Student: The target is a nucleoside transporter from Enterobacterales, possibly just one domain.

Its sequence is: MTSGPAYYNLSAGTFRNTGSSEMKDGIYRVVFESSLPSFGEGIVVISDGKVHGGDIGFVCRGRLARPVMELSISQYDNELPSVLGMEGNYDLVLKYEKTDDDEYYFTGHVKGDESRVITANAVFITGLLPS

The starting nanobody is: EVQLVESGGGLVQPGGSLTLSCAASGFNVRFYRVAWYRQAPGKKRELVAAINTIGATTYMDSVKGRFTISRDNAKNSVYLQMNSLRAEDTAVYYCARINLTEPGRTSWGQGTLVTVSS

The two are predicted to dock like this:
Amino acid sequence: MTSGPAYYNLSAGTFRNTGSSEMKDGIYRVVFESSLPSFGEGIVVISDGKVHGGDIGFVCRGRLARPVMELSISQYDNELPSVLGMEGNYDLVLKYEKTDDDEYYFTGHVKGDESRVITANAVFITGLLPS
Amino acid sequence: EVQLVESGGGLVQPGGSLTLSCAASGFNVRFYRVAWYRQAPGKKRELVAAINTIGATTYMDSVKGRFTISRDNAKNSVYLQMNSLRAEDTAVYYCARINLTEPGRTSWGQGTLVTVSS
């Protein structure tokens, strides 16, 4: 009896990413959306299961705990609204899955408020400098 | 192997309706912003409607209230319901998967022709 992973026909796209959602260390471009029509963009760094990043008004810090990411969001520019329409600091609970080579999809919500939904796409840009 | 196949175009009288369909393969429509564009002869391709990954929609001003974009994740398809059609809606309509993280990687369908004429 073999215990190997399921192999899929490459022409059947819905099964292409069922095997692994591992994010390699590196720098990622992120675009994120909510139920509001605008979107945000930023940069995140993945290193040893830790996430650090930000955009023009917010910073984020978090940890990967596959397939979940918890992310702390801190506002550093009070003049810029979040894509969620929130002011100040909040936490996100996200789950993620691989959608293509070096591309990932995130979905989740504000911790403690499941009605505030967010999604994001992340694409790998480059690796990290050696330590 | 990302593919987008549009269907449902045709000849319709002013005031009529059509439903365009976009069947996707090689990716899941639930992960991406998907949009309808159109291009009339001699004009630039223009954004008609878009739906984001949560289901929020946007429309160009001239189609608001007449067109509705929707997504069916189970069928891996996106639709454009077009009502109260006008002659200026005549164009080839394209479905597109928008990659906001890498804009140059937008995936396009072949298009379906809509002709609004009496």

Tutor: All structures and binding effects here are predicted by computation rather than measured in a laboratory.

Student: Numbering each chain sequentially, what does Asn52→Leu do in the binder's CDR2?

Tutor: Asn52 rests against target Glu33 and hydrogen-bonds to the backbone of target Ser34. With leucine, predicted binding is weaker, and no reliable bound arrangement emerges. Leucine's side chain cannot make that hydrogen bond, which is probably the cost. The start remains the parent, the best design so far, on which substitutions are made.

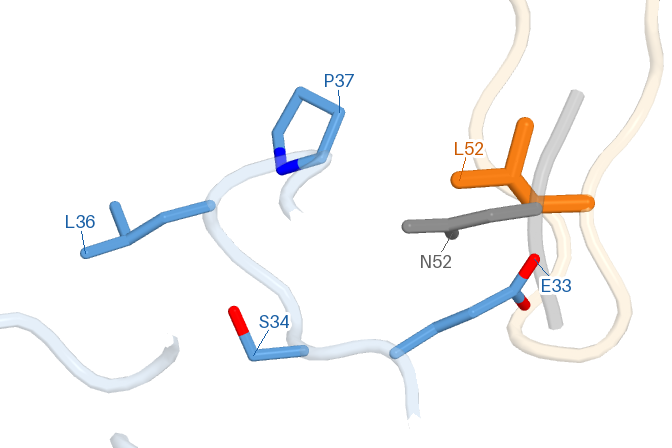
Binder Asn52→Leu, with the old side chain gray, the new one orange, and target Glu33, Ser34, Leu36 and Pro37 blue. In every panel, a dashed line is a polar contact in that particular model; the description keeps to bonds found in a majority of the models.

Student: What about Arg33→Lys in CDR1?

Tutor: Binder Arg33 forms a salt bridge with target Glu33. Computed binding is essentially unchanged, so the parent stays. Lysine keeps the bridge while neighboring contacts shift, suggesting that either positive side chain can serve here.

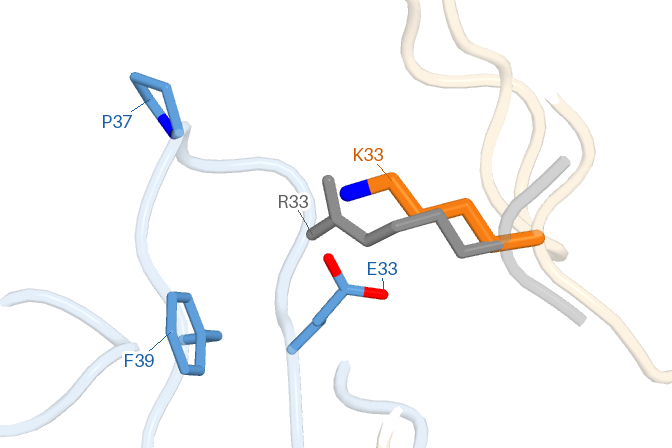
Binder Arg33→Lys beside target Glu33, Pro37 and Phe39.

Student: And Gly26→Asn together with Asn52→Asp?

Tutor: Gly26, in CDR1, has no consistent target contact, while Asn52 bonds to the target's Ser34 backbone. The pair is computed to be unfavorable, and the binder's placement becomes uncertain. Aspartate lacks asparagine's hydrogen-bond donor and brings negative charge near target Glu33. That is a plausible cause, though neither substitution is isolated.

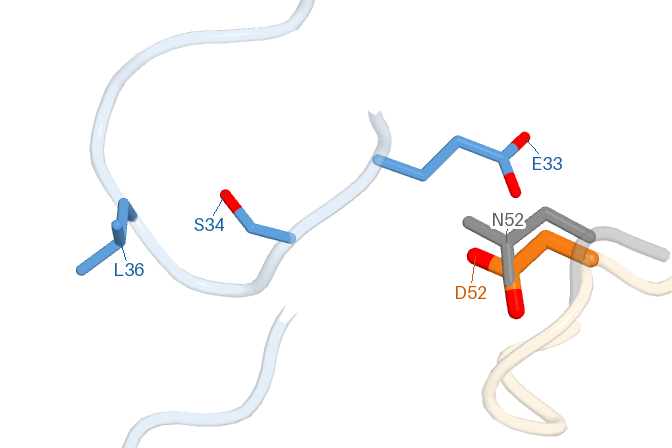
Binder Asn52→Asp with target Glu33, Ser34 and Leu36.

Student: How does Phe31→Tyr with Leu100→Glu fare?

Tutor: Phe31, in CDR1, lies against target Glu97, Thr99 and Tyr105, with a backbone hydrogen bond to Asn121. Leu100, in CDR3, touches target Val31 and Phe39. Computed binding goes down, leaving no trustworthy contacts to inspect. A charge may be poorly suited to that hydrophobic patch, but tyrosine's added hydroxyl could also matter.

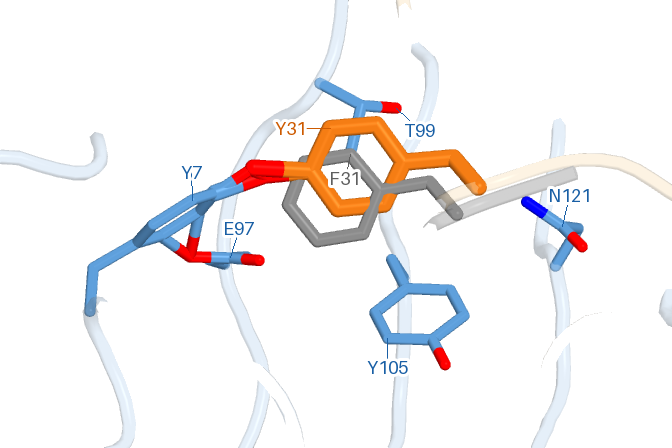
Binder Phe31→Tyr among target Glu97, Thr99, Tyr105 and Asn121.

Student: Suppose Asn52→Leu is combined with Thr101→Val.

Tutor: Asn52 contacts target Glu33 and Ser34. Thr101, in CDR3, makes a backbone hydrogen bond to target Arg29 and touches Val31, Asn121 and Val123. The modelled interface deteriorates, with no dependable binding geometry. Leu52 does this alone, so the design says little about valine.

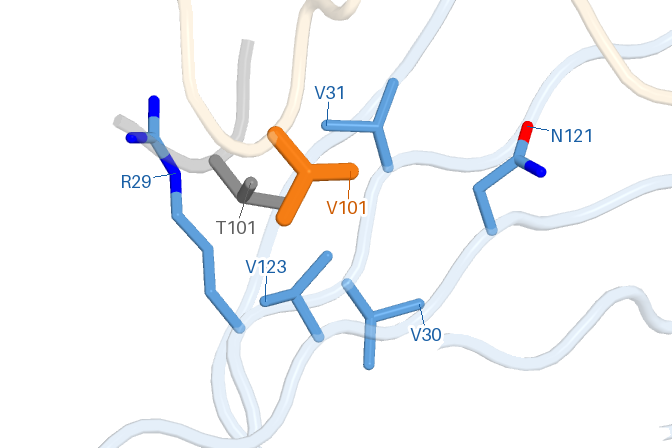
Binder Thr101→Val near target Arg29, Val31, Asn121 and Val123.

Student: What happens with Phe31→His and Ile54→Val?

Tutor: Phe31 sits against target Glu97, Thr99 and Tyr105. Ile54, in CDR2, spans target Ser34, Ser35 and Val117 through Thr119. Predicted binding is much stronger, and this design becomes the parent. His31 hydrogen-bonds to Glu97 while keeping its other contacts. Val54 gives up Ser35, and binder Thr53 gains a backbone hydrogen bond to target Glu33. Histidine plausibly suits this polar surface as a ring that can also bond, although the credit cannot be divided between the substitutions.

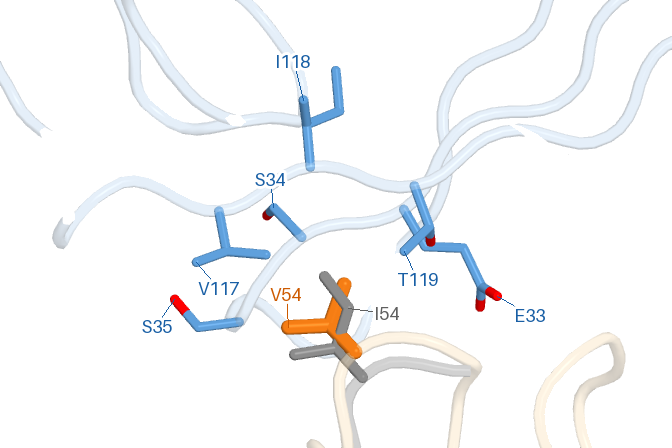
Binder Ile54→Val with target Ser34, Ser35, Val117, Ile118 and Thr119.

Student: What of His31→Leu with Asn99→Asp?

Tutor: His31 bonds to target Glu97, while Asn99, in CDR3, only grazes target Glu103. Computed binding goes down sharply, and the binder cannot be placed reliably. Losing histidine's bond and setting an acid near Glu103 may both contribute.

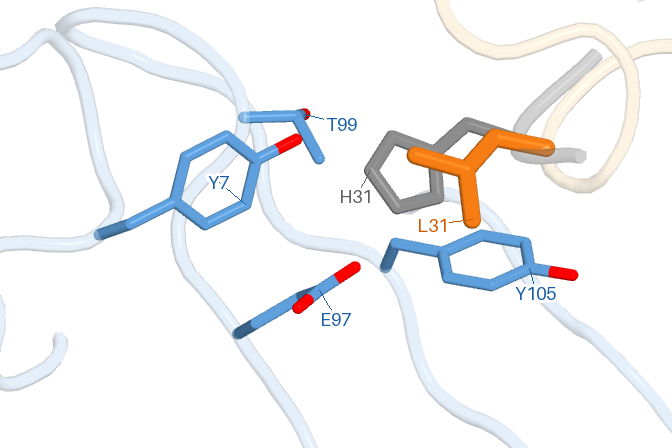
Binder His31→Leu beside target Tyr7, Glu97, Thr99 and Tyr105.

Student: And if His31→Leu comes with Tyr32→Arg?

Tutor: Next to His31 and its bond to target Glu97, binder Tyr32 touches and hydrogen-bonds to target Glu103. This combination is computed to be unfavorable. Leu31 still meets target Thr99 and Tyr105 but loses the bonds to Glu97 and Asn121. Arg32 makes a salt bridge with Glu103 and a hydrogen bond to Asn121, apparently without making up for what the pair removes.

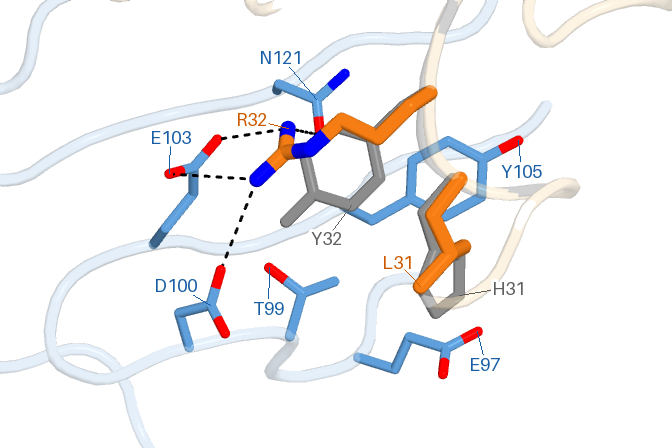
Binder His31→Leu and Tyr32→Arg with target Glu97, Glu103, Tyr105 and Asn121.

Student: What does Arg33→Val do?

Tutor: It replaces the arginine paired with target Glu33. The modelled interface deteriorates greatly. Valine, short and uncharged, hardly reaches the glutamate. Since lysine alone is tolerated in the starting design, the missing salt bridge is the likely cause.

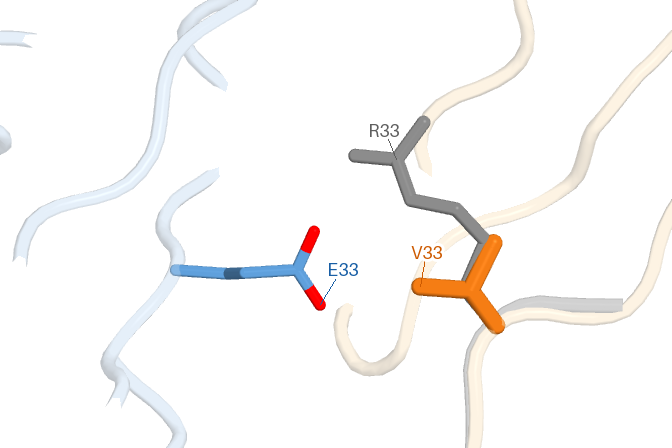
Binder Arg33→Val near target Glu33, with the old binder overlaid on the new pose.

Student: How about Arg33→Lys plus Leu100→Ile?

Tutor: Arg33 pairs with target Glu33, and in this parent Leu100 contacts target Val31, Glu33 and Phe39. Predicted binding is far weaker, with no well-defined complex. Lysine's earlier neutrality points toward isoleucine, whose branch near the backbone may fit poorly. However, the parent has changed since then, and the combination could be responsible.

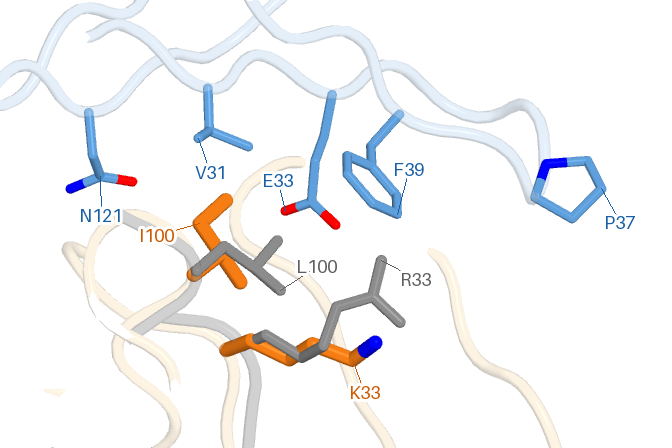
Binder Leu100→Ile and Arg33→Lys with target Val31, Glu33 and Phe39.

Student: What follows from Thr53→Lys in CDR2?

Tutor: Thr53 hydrogen-bonds to target Glu33 and Thr119 and nestles against Tyr105. The substitution is computed to be strongly unfavorable. Lysine gains a salt bridge with Glu33 and reaches target Ala120 and Asn121, so the contacts alone do not explain the drop. Perhaps the long chain is crowded, or threonine's lost side-chain hydrogen bonds are worth more.

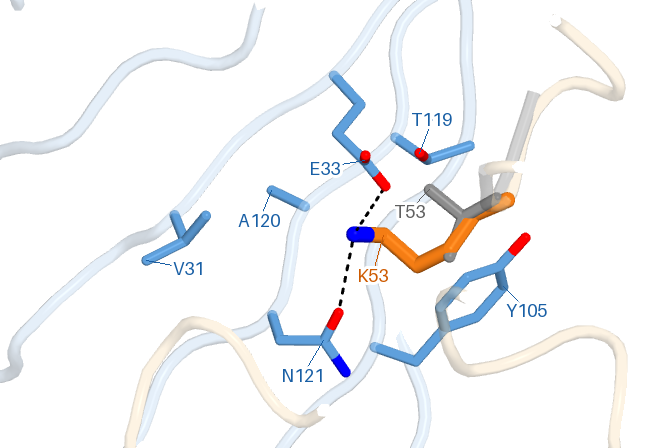
Binder Thr53→Lys among target Glu33, Tyr105, Thr119 and Asn121, with the old binder overlaid on the new pose.

Student: What about Asn52→Arg with Ala56→Leu, in the same loop?

Tutor: Asn52 meets target Glu33 and the Ser34 backbone, and Ala56 rests on target Ser35. Predicted binding is much weaker, and the bound arrangement is too uncertain to read. Both replacements are larger, so crowding is possible. Neither is isolated, but every design so far that replaces Asn52 falls below its parent.

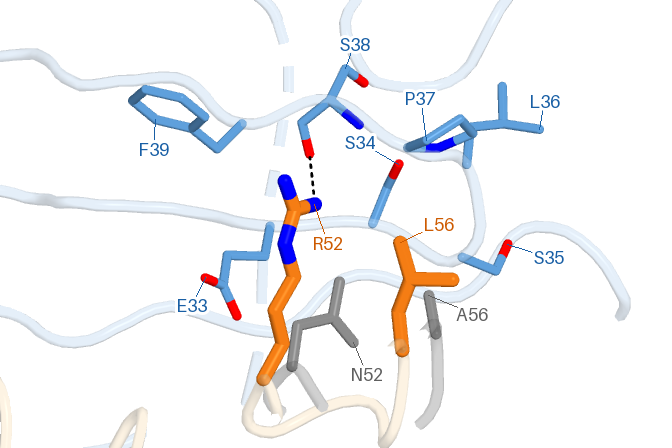
Binder Asn52→Arg and Ala56→Leu with target Glu33, Ser34, Ser35 and Pro37.

Student: And Glu102→Arg in CDR3?

Tutor: Glu102 only brushes target Arg29 and Val123. Computed binding goes up, making this the new parent. Arg102 settles against Val123. The charge reversal probably also suits the nearby acidic stretch of the target, Asp100 through Glu103.

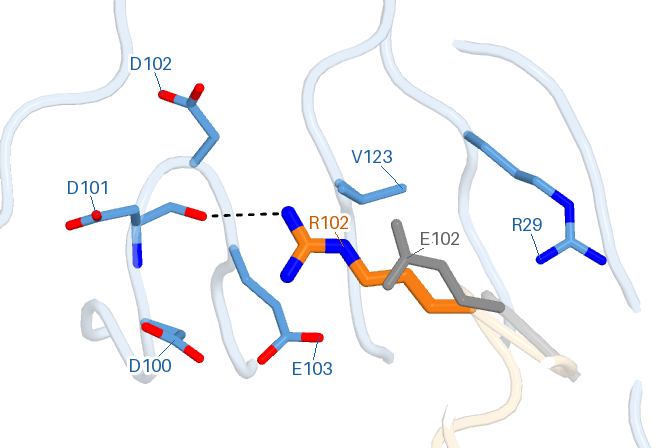
Binder Glu102→Arg near target Arg29, Asp100 through Glu103, and Val123.

Student: How do Val54→Ala and Thr101→Val fare together?

Tutor: Val54 now touches target Glu33, Ser34, Val117 and Thr119. Thr101 bonds to target Arg29 and Glu103 and lies against Val31, Asn121 and Val123. The modelled interface improves, and both substitutions join the parent. Ala54 retains only Ser34. Val101 keeps the backbone bond to Arg29, trades the Glu103 hydrogen bond for packing, and adds target Ala122. Binder Arg105 also gains a salt bridge with target Asp100. A nonpolar side chain may suit the two target valines, but either substitution could account for the gain.

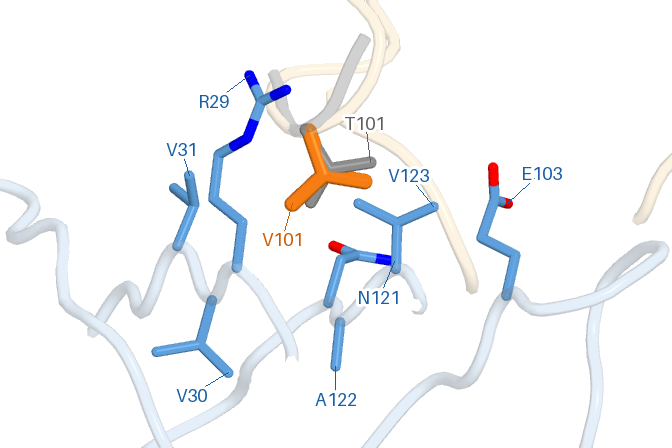
Binder Thr101→Val among target Arg29, Val31, Glu103, Asn121, Ala122 and Val123.

Student: What does Ala56→Gly do?

Tutor: Ala56 sits against target Ser35. Predicted binding is about the same, so the parent keeps alanine. Glycine only skims Ser34 and Ser35, while binder Ala54 picks up target Thr119 and binder Thr58 meets target Pro37. Those contacts may offset the lost methyl group.

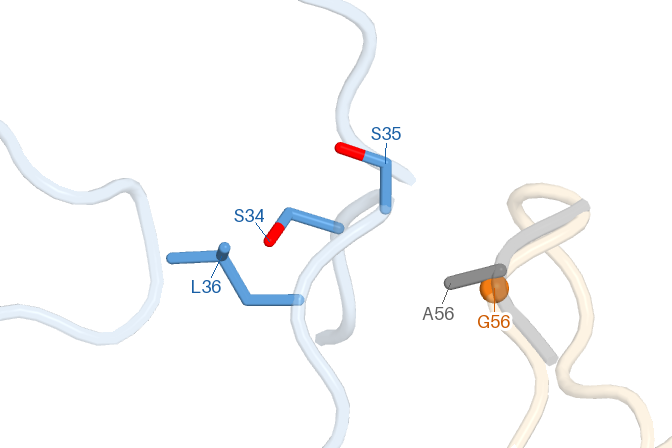
Binder Ala56→Gly beside target Ser34, Ser35 and Leu36.

Student: And Thr53→Asn?

Tutor: Thr53 still hydrogen-bonds to target Glu33 and Thr119. Computed binding goes down. Asparagine stays against target Tyr105 and Thr119 and bonds to Asn121, but the bonds to Glu33 and Thr119 disappear. As with lysine, a new polar contact seems a poor exchange for threonine's well-placed hydroxyl.

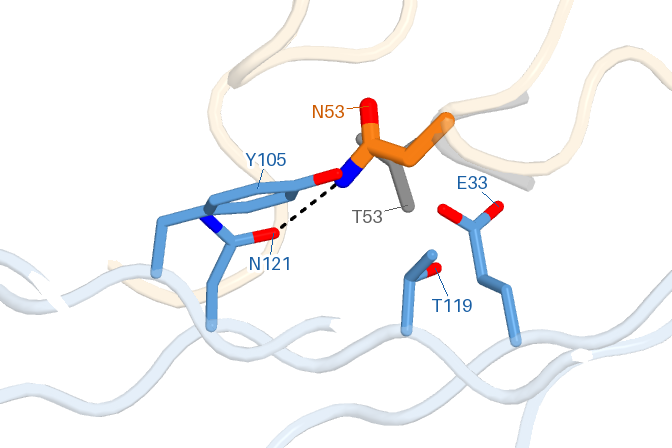
Binder Thr53→Asn with target Glu33, Tyr105, Thr119 and Asn121.

Student: Which design ranks best overall?

Tutor: The one carrying Phe31→His, Ile54→Ala, Thr101→Val and Glu102→Arg. Its predicted binding is far stronger than the start's, and its interface is modelled with confidence.

Its sequence is: EVQLVESGGGLVQPGGSLTLSCAASGFNVRHYRVAWYRQAPGKKRELVAAINTAGATTYMDSVKGRFTISRDNAKNSVYLQMNSLRAEDTAVYYCARINLVRPGRTSWGQGTLVTVSS

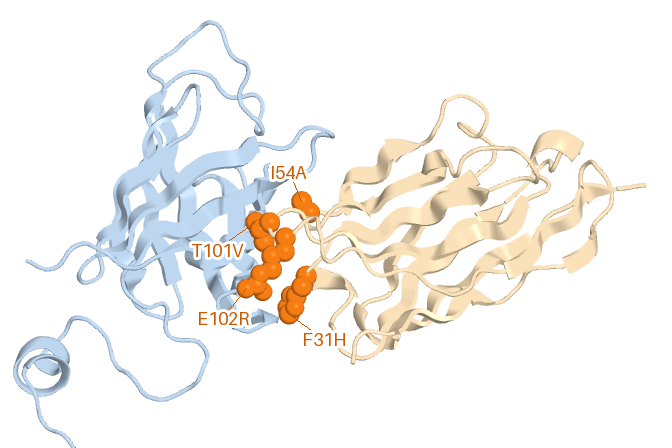
The final complex, with the target pale blue, the binder pale orange, and side chains that differ from the start as orange spheres.

Student: So what does this target want from a binder?

Tutor: The predictions favor positive charges and hydrogen-bond donors facing its acidic residues. In the best design, binder Arg30 and His31 engage target Glu97, binder Arg33 pairs with target Glu33, and binder Arg105 with target Asp100. Binder Tyr32, Asn99 and Arg102 converge on target Glu103. In CDR2 the preference is for compact, polar Asn52 and Thr53, bonded to target Ser34, Glu33 and Thr119, with small residues sufficing at 54 and 56. In CDR3, nonpolar Leu100 and Val101 cover target Val31, the latter also reaching Val123, though Val101, like His31 and Ala54, is supported only as part of a pair.

The predictions argue against removing the positive charge at binder position 33 or replacing Asn52 or Thr53, even with a long positive side chain. Less certainly, since they come in pairs, leucine at 31, acids at 99 or 100, and isoleucine at 100 are also disfavored.